The target is a STAS/SEC14 domain-containing protein from Polyangiaceae.

Target sequence: MEIVYDQPAVVMGWRPPVLVVWWKQSPTLPVVLQVNERGAKIMQGHPGGTIFIVLTSADHGAPERAAANALGQQARALEKHILAHAFIIEGQGLKAGAIRATVKTLHSLTRVIFPWIIAATPEEGILWVARKAKFLSEEEALVILADVKDMKAKAAKG

Starting minibinder sequence: SDKVIKDDDDIIFMSFGSGFFSPEEMIEILEMLLSNDNIKLTEDQIKTIKSLIKKHKKLAAKQ

In silico complex, binder last:
Amino acid sequence: MEIVYDQPAVVMGWRPPVLVVWWKQSPTLPVVLQVNERGAKIMQGHPGGTIFIVLTSADHGAPERAAANALGQQARALEKHILAHAFIIEGQGLKAGAIRATVKTLHSLTRVIFPWIIAATPEEGILWVARKAKFLSEEEALVILADVKDMKAKAAKG
Amino acid sequence: SDKVIKDDDDIIFMSFGSGFFSPEEMIEILEMLLSNDNIKLTEDQIKTIKSLIKKHKKLAAKQ
Repeated sequence: MEIVYDQPAVVMGWRPPVLVVWWKQSPTLPVVLQVNERGAKIMQGHPGGTIFIVLTSADHGAPERAAANALGQQARALEKHILAHAFIIEGQGLKAGAIRATVKTLHSLTRVIFPWIIAATPEEGILWVARKAKFLSEEEALVILADVKDMKAKAAKG
Repeated sequence: SDKVIKDDDDIIFMSFGSGFFSPEEMIEILEMLLSNDNIKLTEDQIKTIKSLIKKHKKLAAKQ
């Protein structure tokens, strides 16, 4: 997987047609604008559509409202470029479960044209893209899962 | 303070960036959904939202 953006708060990886955005910390507006600019170039420059995978943790602090809005507006603006979306919100316990359930409820109200999942693990989210959404083979999904594990292992050493 | 469908959609679409909102912010957004006449909710959606508000209120309370 090619690393296309690497900051303390975020890592972006690209393996066509899969874009991975890994939030390591709560996003700020300046970092979100950089992620959005790069994500738009990739998605708009890739005919046939993009699989959009976002990885975060329920243990991060609350984002700026402006940062959350900018992420939402980007997803809305790029809707036609997205084949499938996996939103992976890691975390154990009742708080994480309530966050995922709330995000799922809000996502259902967007009525976006692409299929999506709110997942608790990279395994759940990435394998769903292959098994249910059918935009990857299982072999391709396992490559992406290995890429995510490698990305996380490299950041843990840094 | 115009009420536009676009502004209501902006709130809902913040869910793509809201995986880490505080319980207090989640409650605020969910209550806004219940009170907004421009957002059409099914009976099941209203029940789910009310249940989620209760869950976040309990999580926000110190025990």

All structures and outcomes here are computed, so every statement about binding is a prediction from a modelled interface.

The first step mutates the binder's aspartate 8 to glutamate, isoleucine 12 to phenylalanine and serine 15 to valine, all in helix 1. The modelled interface deteriorates, and the starting design remains the reference. Val15 packs against target Leu106, His107 and Thr110, but lacks the hydroxyl of serine and loses its hydrogen bond to His107. Phe12 reaches target Arg76 and Val112, while neighbouring Phe13 loses Thr110 and Val112, suggesting that the two rings compete for space.

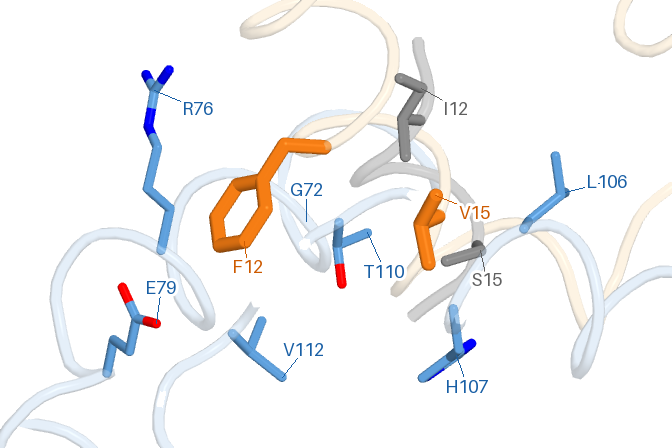
Serine 15 to valine and isoleucine 12 to phenylalanine near target His107, Thr110 and Val112, with old side chains gray, new ones orange and target residues blue. Here and below, any dashes link polar atoms that lie close in one sampled model; the discussion ignores those that don't recur across predictions.

Next come phenylalanine 13 to lysine and, in helix 2, methionine 26 to isoleucine. The result is a predicted loss. Lys13 lies along target Gly72 and Gln73, giving up the ring's contacts with Arg76, Thr110 and Val112. The shorter, branched Ile26 keeps target Thr102 but no longer reaches Ile99.

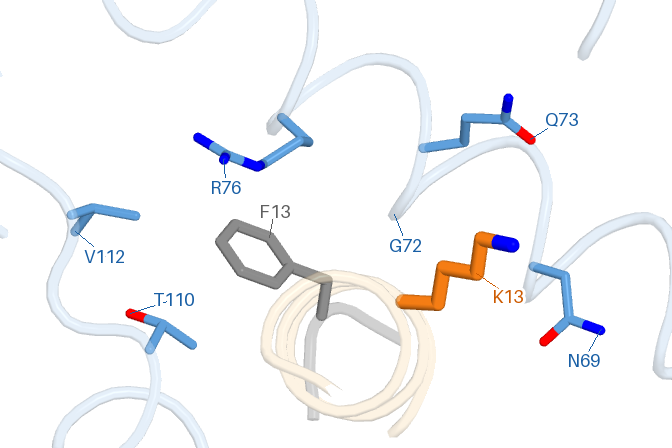
Phenylalanine 13 to lysine, with target Gly72, Gln73 and Arg76.

Phenylalanine 13 to leucine, glycine 19 to leucine and glutamate 25 to asparagine leave the modelled interface about level, and the reference stands. Leu13 finds no stable partner, whereas Leu19 gains packing against target Pro63, and Asn25 stays peripheral. The changes may offset each other, or the ring at 13 may contribute little.

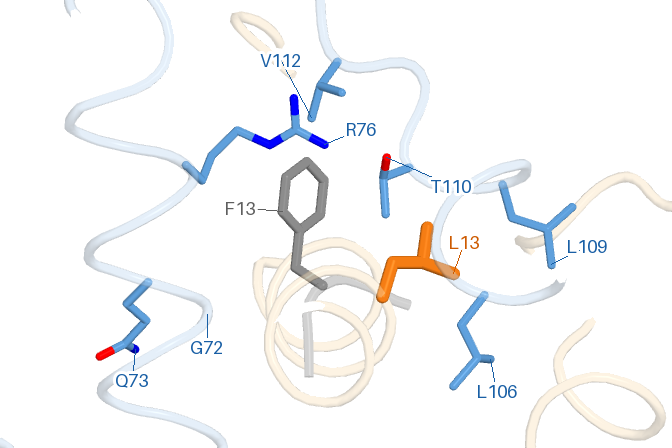
Phenylalanine 13 to leucine, with target Gly72, Arg76 and Val112.

In helix 3, leucine 52 to tyrosine and histidine 56 to arginine bring a large predicted loss. The variant cannot be placed reliably on the target. In the reference, Leu52 rests on target Ala101 and Thr102, while His56 touches Ala98 and hydrogen-bonds to Thr102. Longer side chains may fit poorly against these small residues.

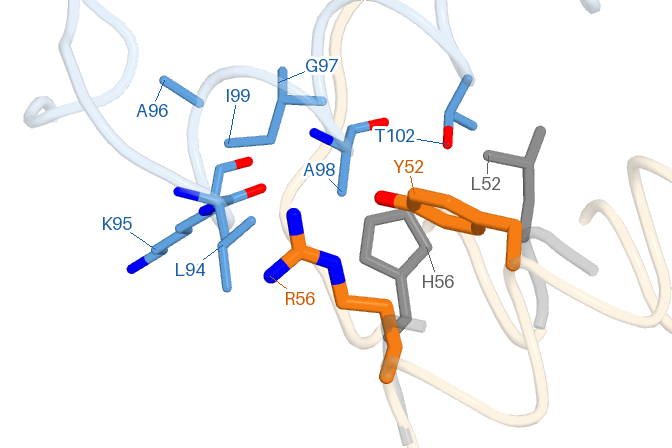
Leucine 52 to tyrosine and histidine 56 to arginine, laid onto the earlier pose beside target Ala98 and Thr102.

With phenylalanine 16 to isoleucine and leucine 30 to threonine, the modelled interface deteriorates sharply. The binding geometry becomes uncertain. Phe16 had occupied a pocket formed by target Ala75, His85, His107, Val112 and Phe114, which a smaller aliphatic group probably cannot fill. Threonine also shortens the side chain that packed on target Thr102.

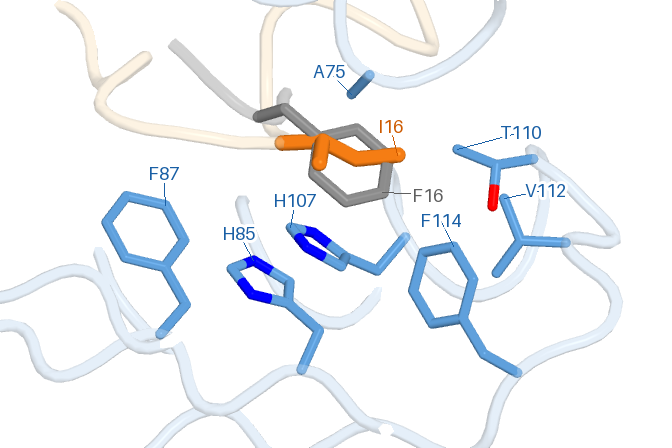
Phenylalanine 16 to isoleucine, with target Ala75, His85, His107 and Phe114.

The following step combines phenylalanine 16 to tyrosine, glycine 17 to alanine and leucine 52 to tyrosine. The predicted loss is large, and no dependable pose emerges. Tyrosine could bury an unpaired hydroxyl in the Phe16 pocket, and alanine adds a methyl near target Ala68 and Leu71. Tyr52 has already appeared in one large loss, however, so the cause is unresolved.

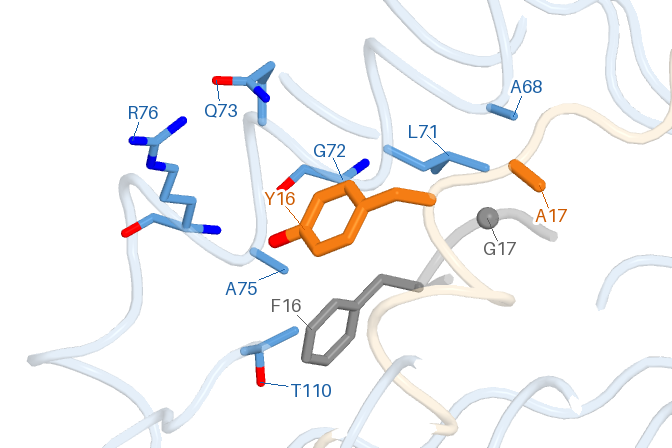
Phenylalanine 16 to tyrosine and glycine 17 to alanine, laid onto the earlier pose near target Ala68, Leu71 and Ala75.

Helix 2 receives glutamate 25 to alanine, glutamate 28 to serine and leucine 30 to glycine. The modelled interface deteriorates severely, leaving no trustworthy arrangement of the chains. The mutations remove both acids near target Arg65, including Glu28's salt bridge. Glycine also eliminates Leu30's packing on target Thr102 and may destabilize the helix.

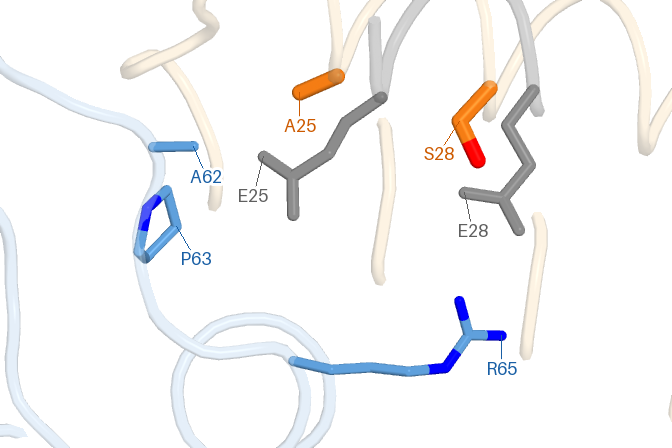
Glutamate 25 to alanine and glutamate 28 to serine, with target Pro63 and Arg65.

Phenylalanine 13 to lysine is now paired with glycine 19 to valine. The modelled interface improves, and both mutations enter the reference. Where glycine only grazed the target, Val19 packs against the strand residues Thr56, Phe87 and Ile89, apparently filling a hydrophobic hollow. Lys13 meets target Gly72 and Gln73, as it did in the earlier loss. That makes valine the likelier source of the gain, although it is never tested alone.

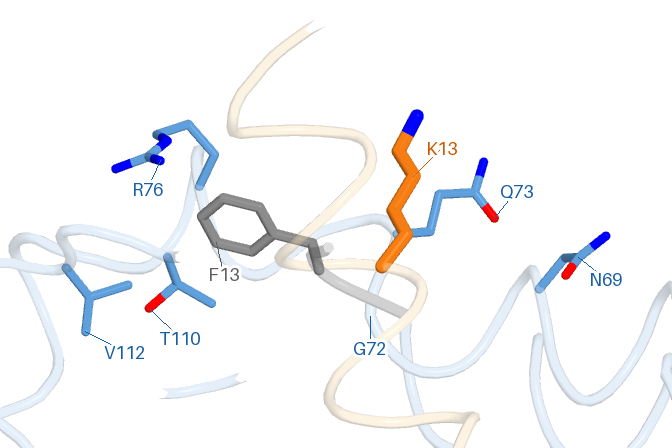
Phenylalanine 13 to lysine, with target Gly72, Gln73 and Val112.

Aspartate 9 to glutamate, lysine 55 to arginine and leucine 59 to lysine produce a large predicted loss. Glu9 lacks the salt bridge that aspartate made with target Arg76. Arg55 still touches target Ala98 and Lys59 still touches Lys95, though it now sets a positive charge beside another. These modest contact changes do not fully explain so steep a decline.

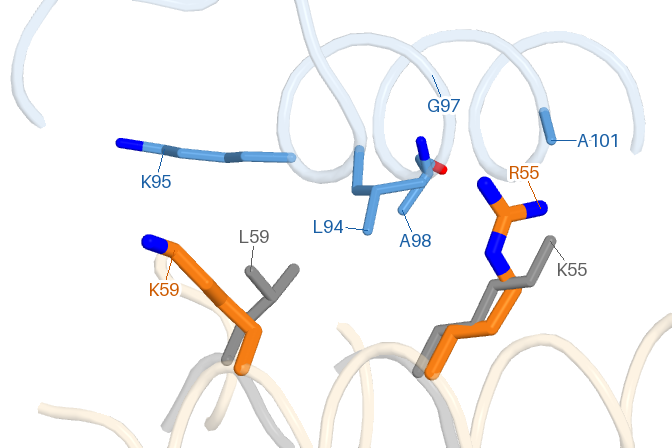
Lysine 55 to arginine and leucine 59 to lysine, with target Lys95 and Ala98.

After aspartate 9 to asparagine, phenylalanine 16 to leucine and isoleucine 29 to alanine, the modelled interface deteriorates greatly. The binder shifts, and Leu16 contacts target Arg76 and Val112 in place of Ala75, His85 and their neighbours. Neutral Asn9 loses the Arg76 salt bridge, while Ala29 hardly reaches target Leu106. Charge pairing and hydrophobic packing are thus reduced together.

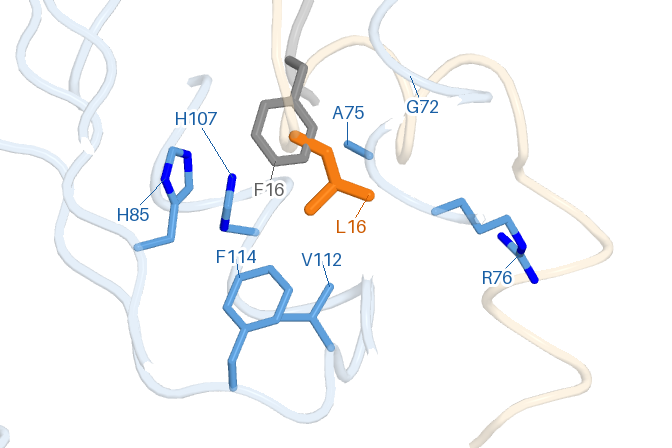
Phenylalanine 16 to leucine, with target Ala75, Arg76, His85 and Val112.

The next step makes aspartate 9 to glycine, serine 18 to alanine and, in a loop, leucine 41 to phenylalanine. A predicted loss follows. Ala18 remains at the fringe of target Val103 and Leu106, and Phe41 keeps leucine's contact with Leu109. The clearest change is Gly9, which forfeits the salt bridge to target Arg76 and may loosen helix 1.

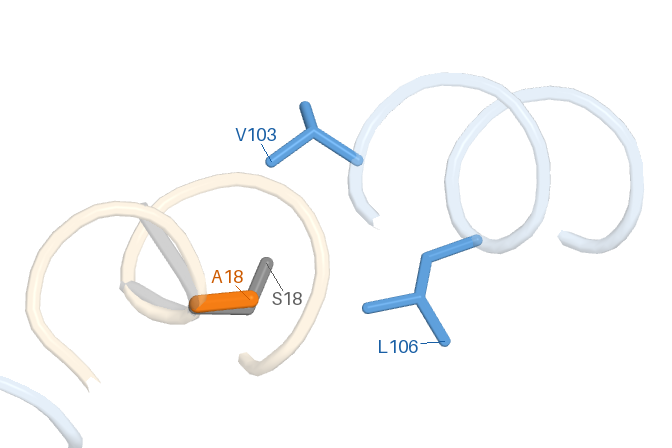
Serine 18 to alanine, with target Val103 and Leu106.

Glutamine 45 to glutamate and lysine 55 to glutamate make the modelled interface deteriorate. Glu45 only brushes target Leu109, and Glu55 retains Ala98, so neither new charge finds a partner. Binder Ile49 also loses target Thr105, which may reflect a less settled helix 3.

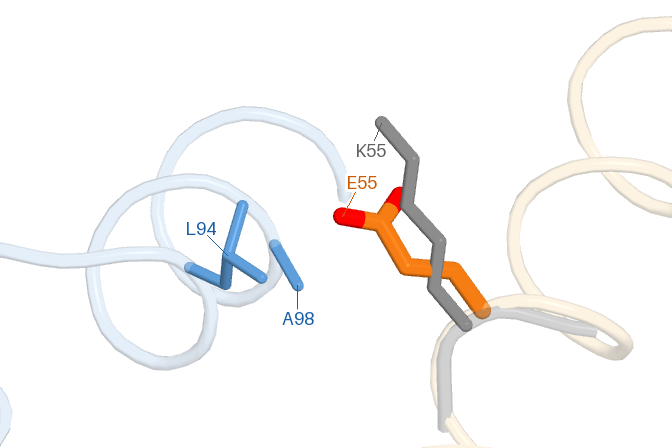
Lysine 55 to glutamate, with target Leu94 and Ala98.

For lysine 3 to aspartate, serine 15 to methionine and leucine 52 to serine, the predicted loss is large. The complex has no reliable pose. Removing a positive charge beside target Arg65 should be helpful in principle. However, methionine probably crowds the spot where Ser15 hydrogen-bonded to target His107, and Ser52 gives up leucine's hydrophobic cover of Ala101 and Thr102.

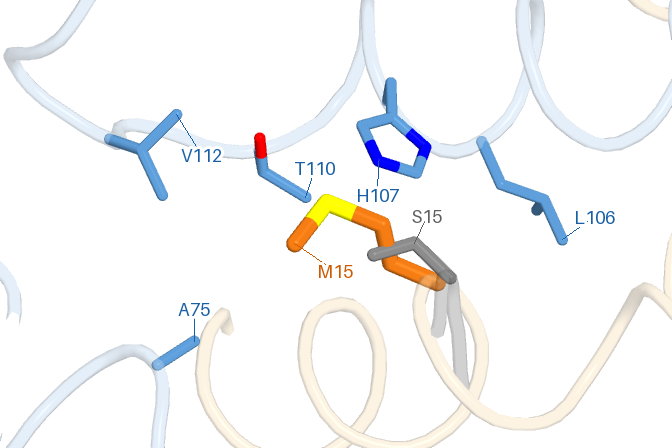
Serine 15 to methionine, with target Leu106, His107 and Thr110.

Glutamate 25 to aspartate and glutamate 28 to aspartate give a predicted loss. Asp25 preserves the salt bridge that Glu25 makes with target Arg65 in this reference, while Asp28 loses an already faint contact. The contacts explain little here, but aspartate's weaker preference for helices may matter.

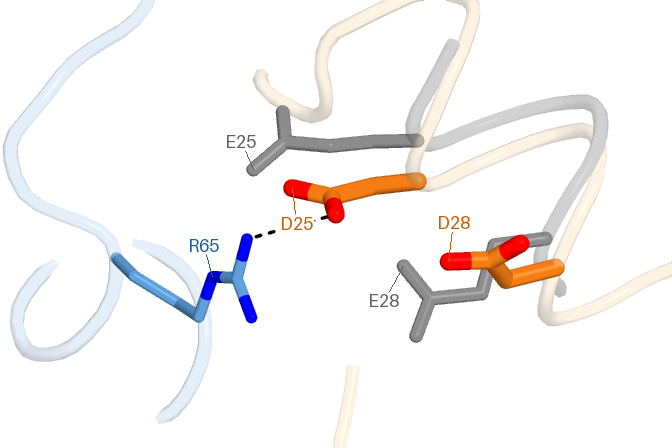
Glutamate 25 to aspartate and glutamate 28 to aspartate, beside target Arg65.

When lysine 13 to leucine accompanies valine 19 to methionine, the modelled interface deteriorates markedly. Leu13 keeps the same target partners, Gly72 and Gln73. Met19 retains target Thr56 but trades Phe87 and Ile89 for Trp23, suggesting that a long, flexible chain suits the hollow less well than compact valine.

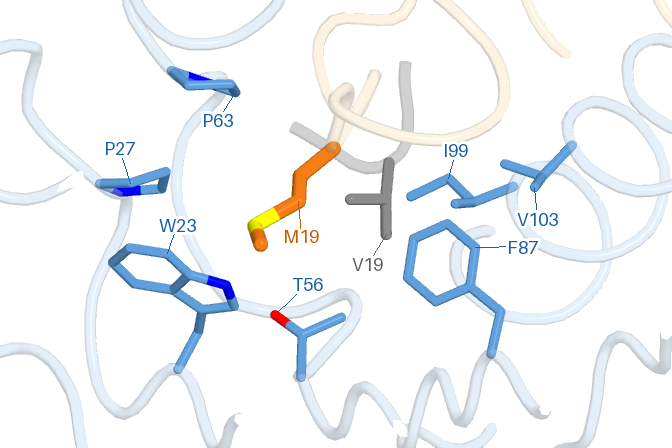
Valine 19 to methionine, with target Trp23, Thr56 and Phe87.

Isoleucine 11 to tryptophan, serine 15 to alanine and isoleucine 49 to asparagine lead to a large predicted loss. Trp11 keeps target Leu109 but loses Thr110, and polar Asn49 leaves Thr105. Ala15 has no hydroxyl, yet still packs on target Leu106 and His107 and hydrogen-bonds to His107 through its own backbone. The lost packing may therefore matter as much as the missing serine.

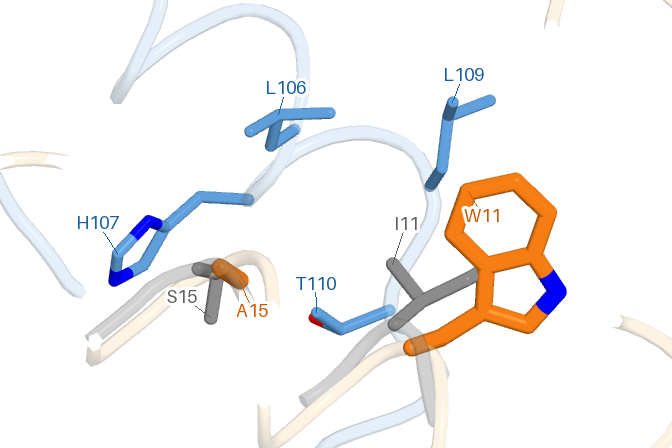
Serine 15 to alanine and isoleucine 11 to tryptophan, with target His107, Leu109 and Thr110.

Another step introduces isoleucine 12 to glutamate, valine 19 to threonine and glutamate 25 to tryptophan. The modelled interface deteriorates steeply. Glu12 forms a salt bridge with target Arg76, but approaches the like-charged Glu79 and abandons Ala75, Thr110 and Val112. Thr19 gains a backbone hydrogen bond to target Thr56 while losing Phe87 and Ile89. Trp25 exchanges the salt bridge to target Arg65 for packing on Ala68. The new polar bonds apparently do not repay what is lost.

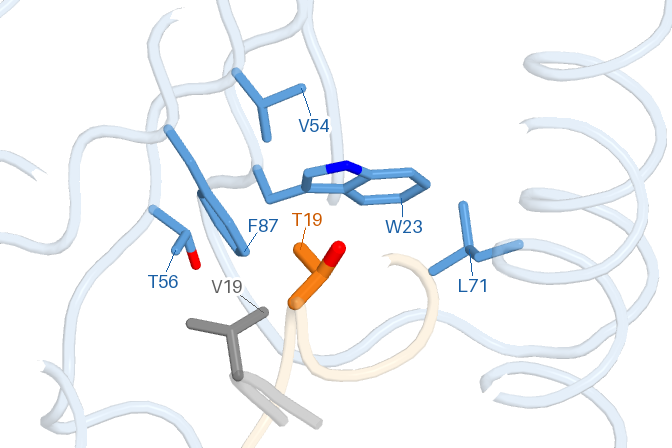
Valine 19 to threonine, with the old binder laid onto the new pose near target Trp23, Thr56 and Phe87.

Aspartate 9 to glutamate, isoleucine 12 to phenylalanine and glycine 17 to glutamine yield a predicted gain, and the variant becomes the reference. Phe12 keeps isoleucine's partners and extends to target Glu79 and Phe114. It appeared earlier in a loss, but now has Ser15 intact and no competing ring at 13. Gln17 reaches beyond glycine to pack on target Asn69 and Leu71 and hydrogen-bond to their backbone. Glu9 touches target Arg76 without a salt bridge, but binder Asp8 supplies one and also hydrogen-bonds to Thr110. The individual contributions cannot be separated.

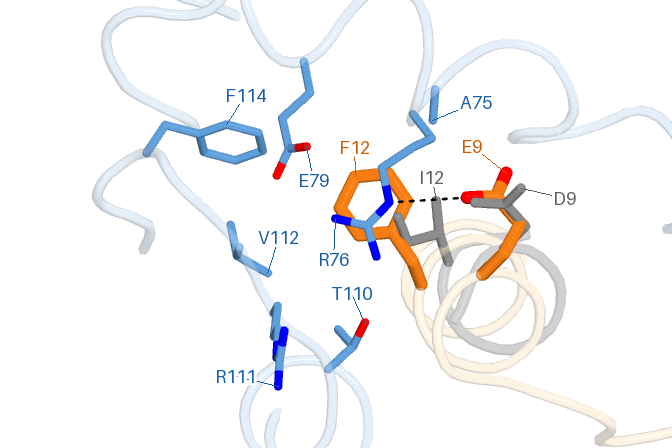
Isoleucine 12 to phenylalanine and aspartate 9 to glutamate, with target Arg76, Glu79, Val112 and Phe114.

This design is the best overall, carrying Glu9, Phe12, Lys13, Gln17 and Val19. Its interface is confidently modelled and represents a large predicted gain over the start.

Final sequence: SDKVIKDDEDIFKMSFQSVFFSPEEMIEILEMLLSNDNIKLTEDQIKTIKSLIKKHKKLAAKQ

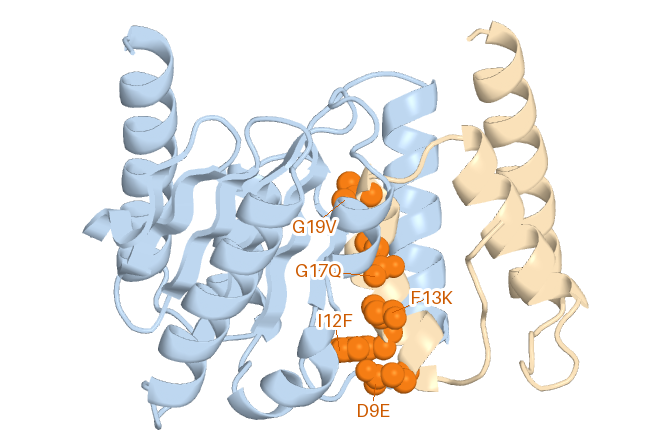
The final complex, with the target pale blue, the binder pale orange and side chains that differ from the start as orange spheres.

Against this target, the predictions favor a binder anchored by helix 1, with Phe16 against target Ala75 and His85, compact hydrophobic Val19 on Thr56, Phe87 and Ile89, and Phe20 beside Trp23 and Pro63. They favor a hydrophobic residue at 12, with phenylalanine fitting when 13 is lysine, along with small, polar Ser15 at target His107 and Gln17 within reach of the target backbone. Acidic binder residues near target Arg65 and Arg76 complete the edges.

The other helices support this core. Binder Met26, Leu30, Ile49 and Leu52 supply aliphatic packing along target Ile99, Ala101, Thr102 and Thr105, and His56 adds a hydrogen bond to Thr102.

Since the mutations came in groups, the cautions are inferences. The predictions argue against replacing Phe16, enlarging Ser15, putting methionine or threonine at 19, burying an acid at 12 near target Glu79, and exchanging the supporting aliphatic residues for polar ones or glycine.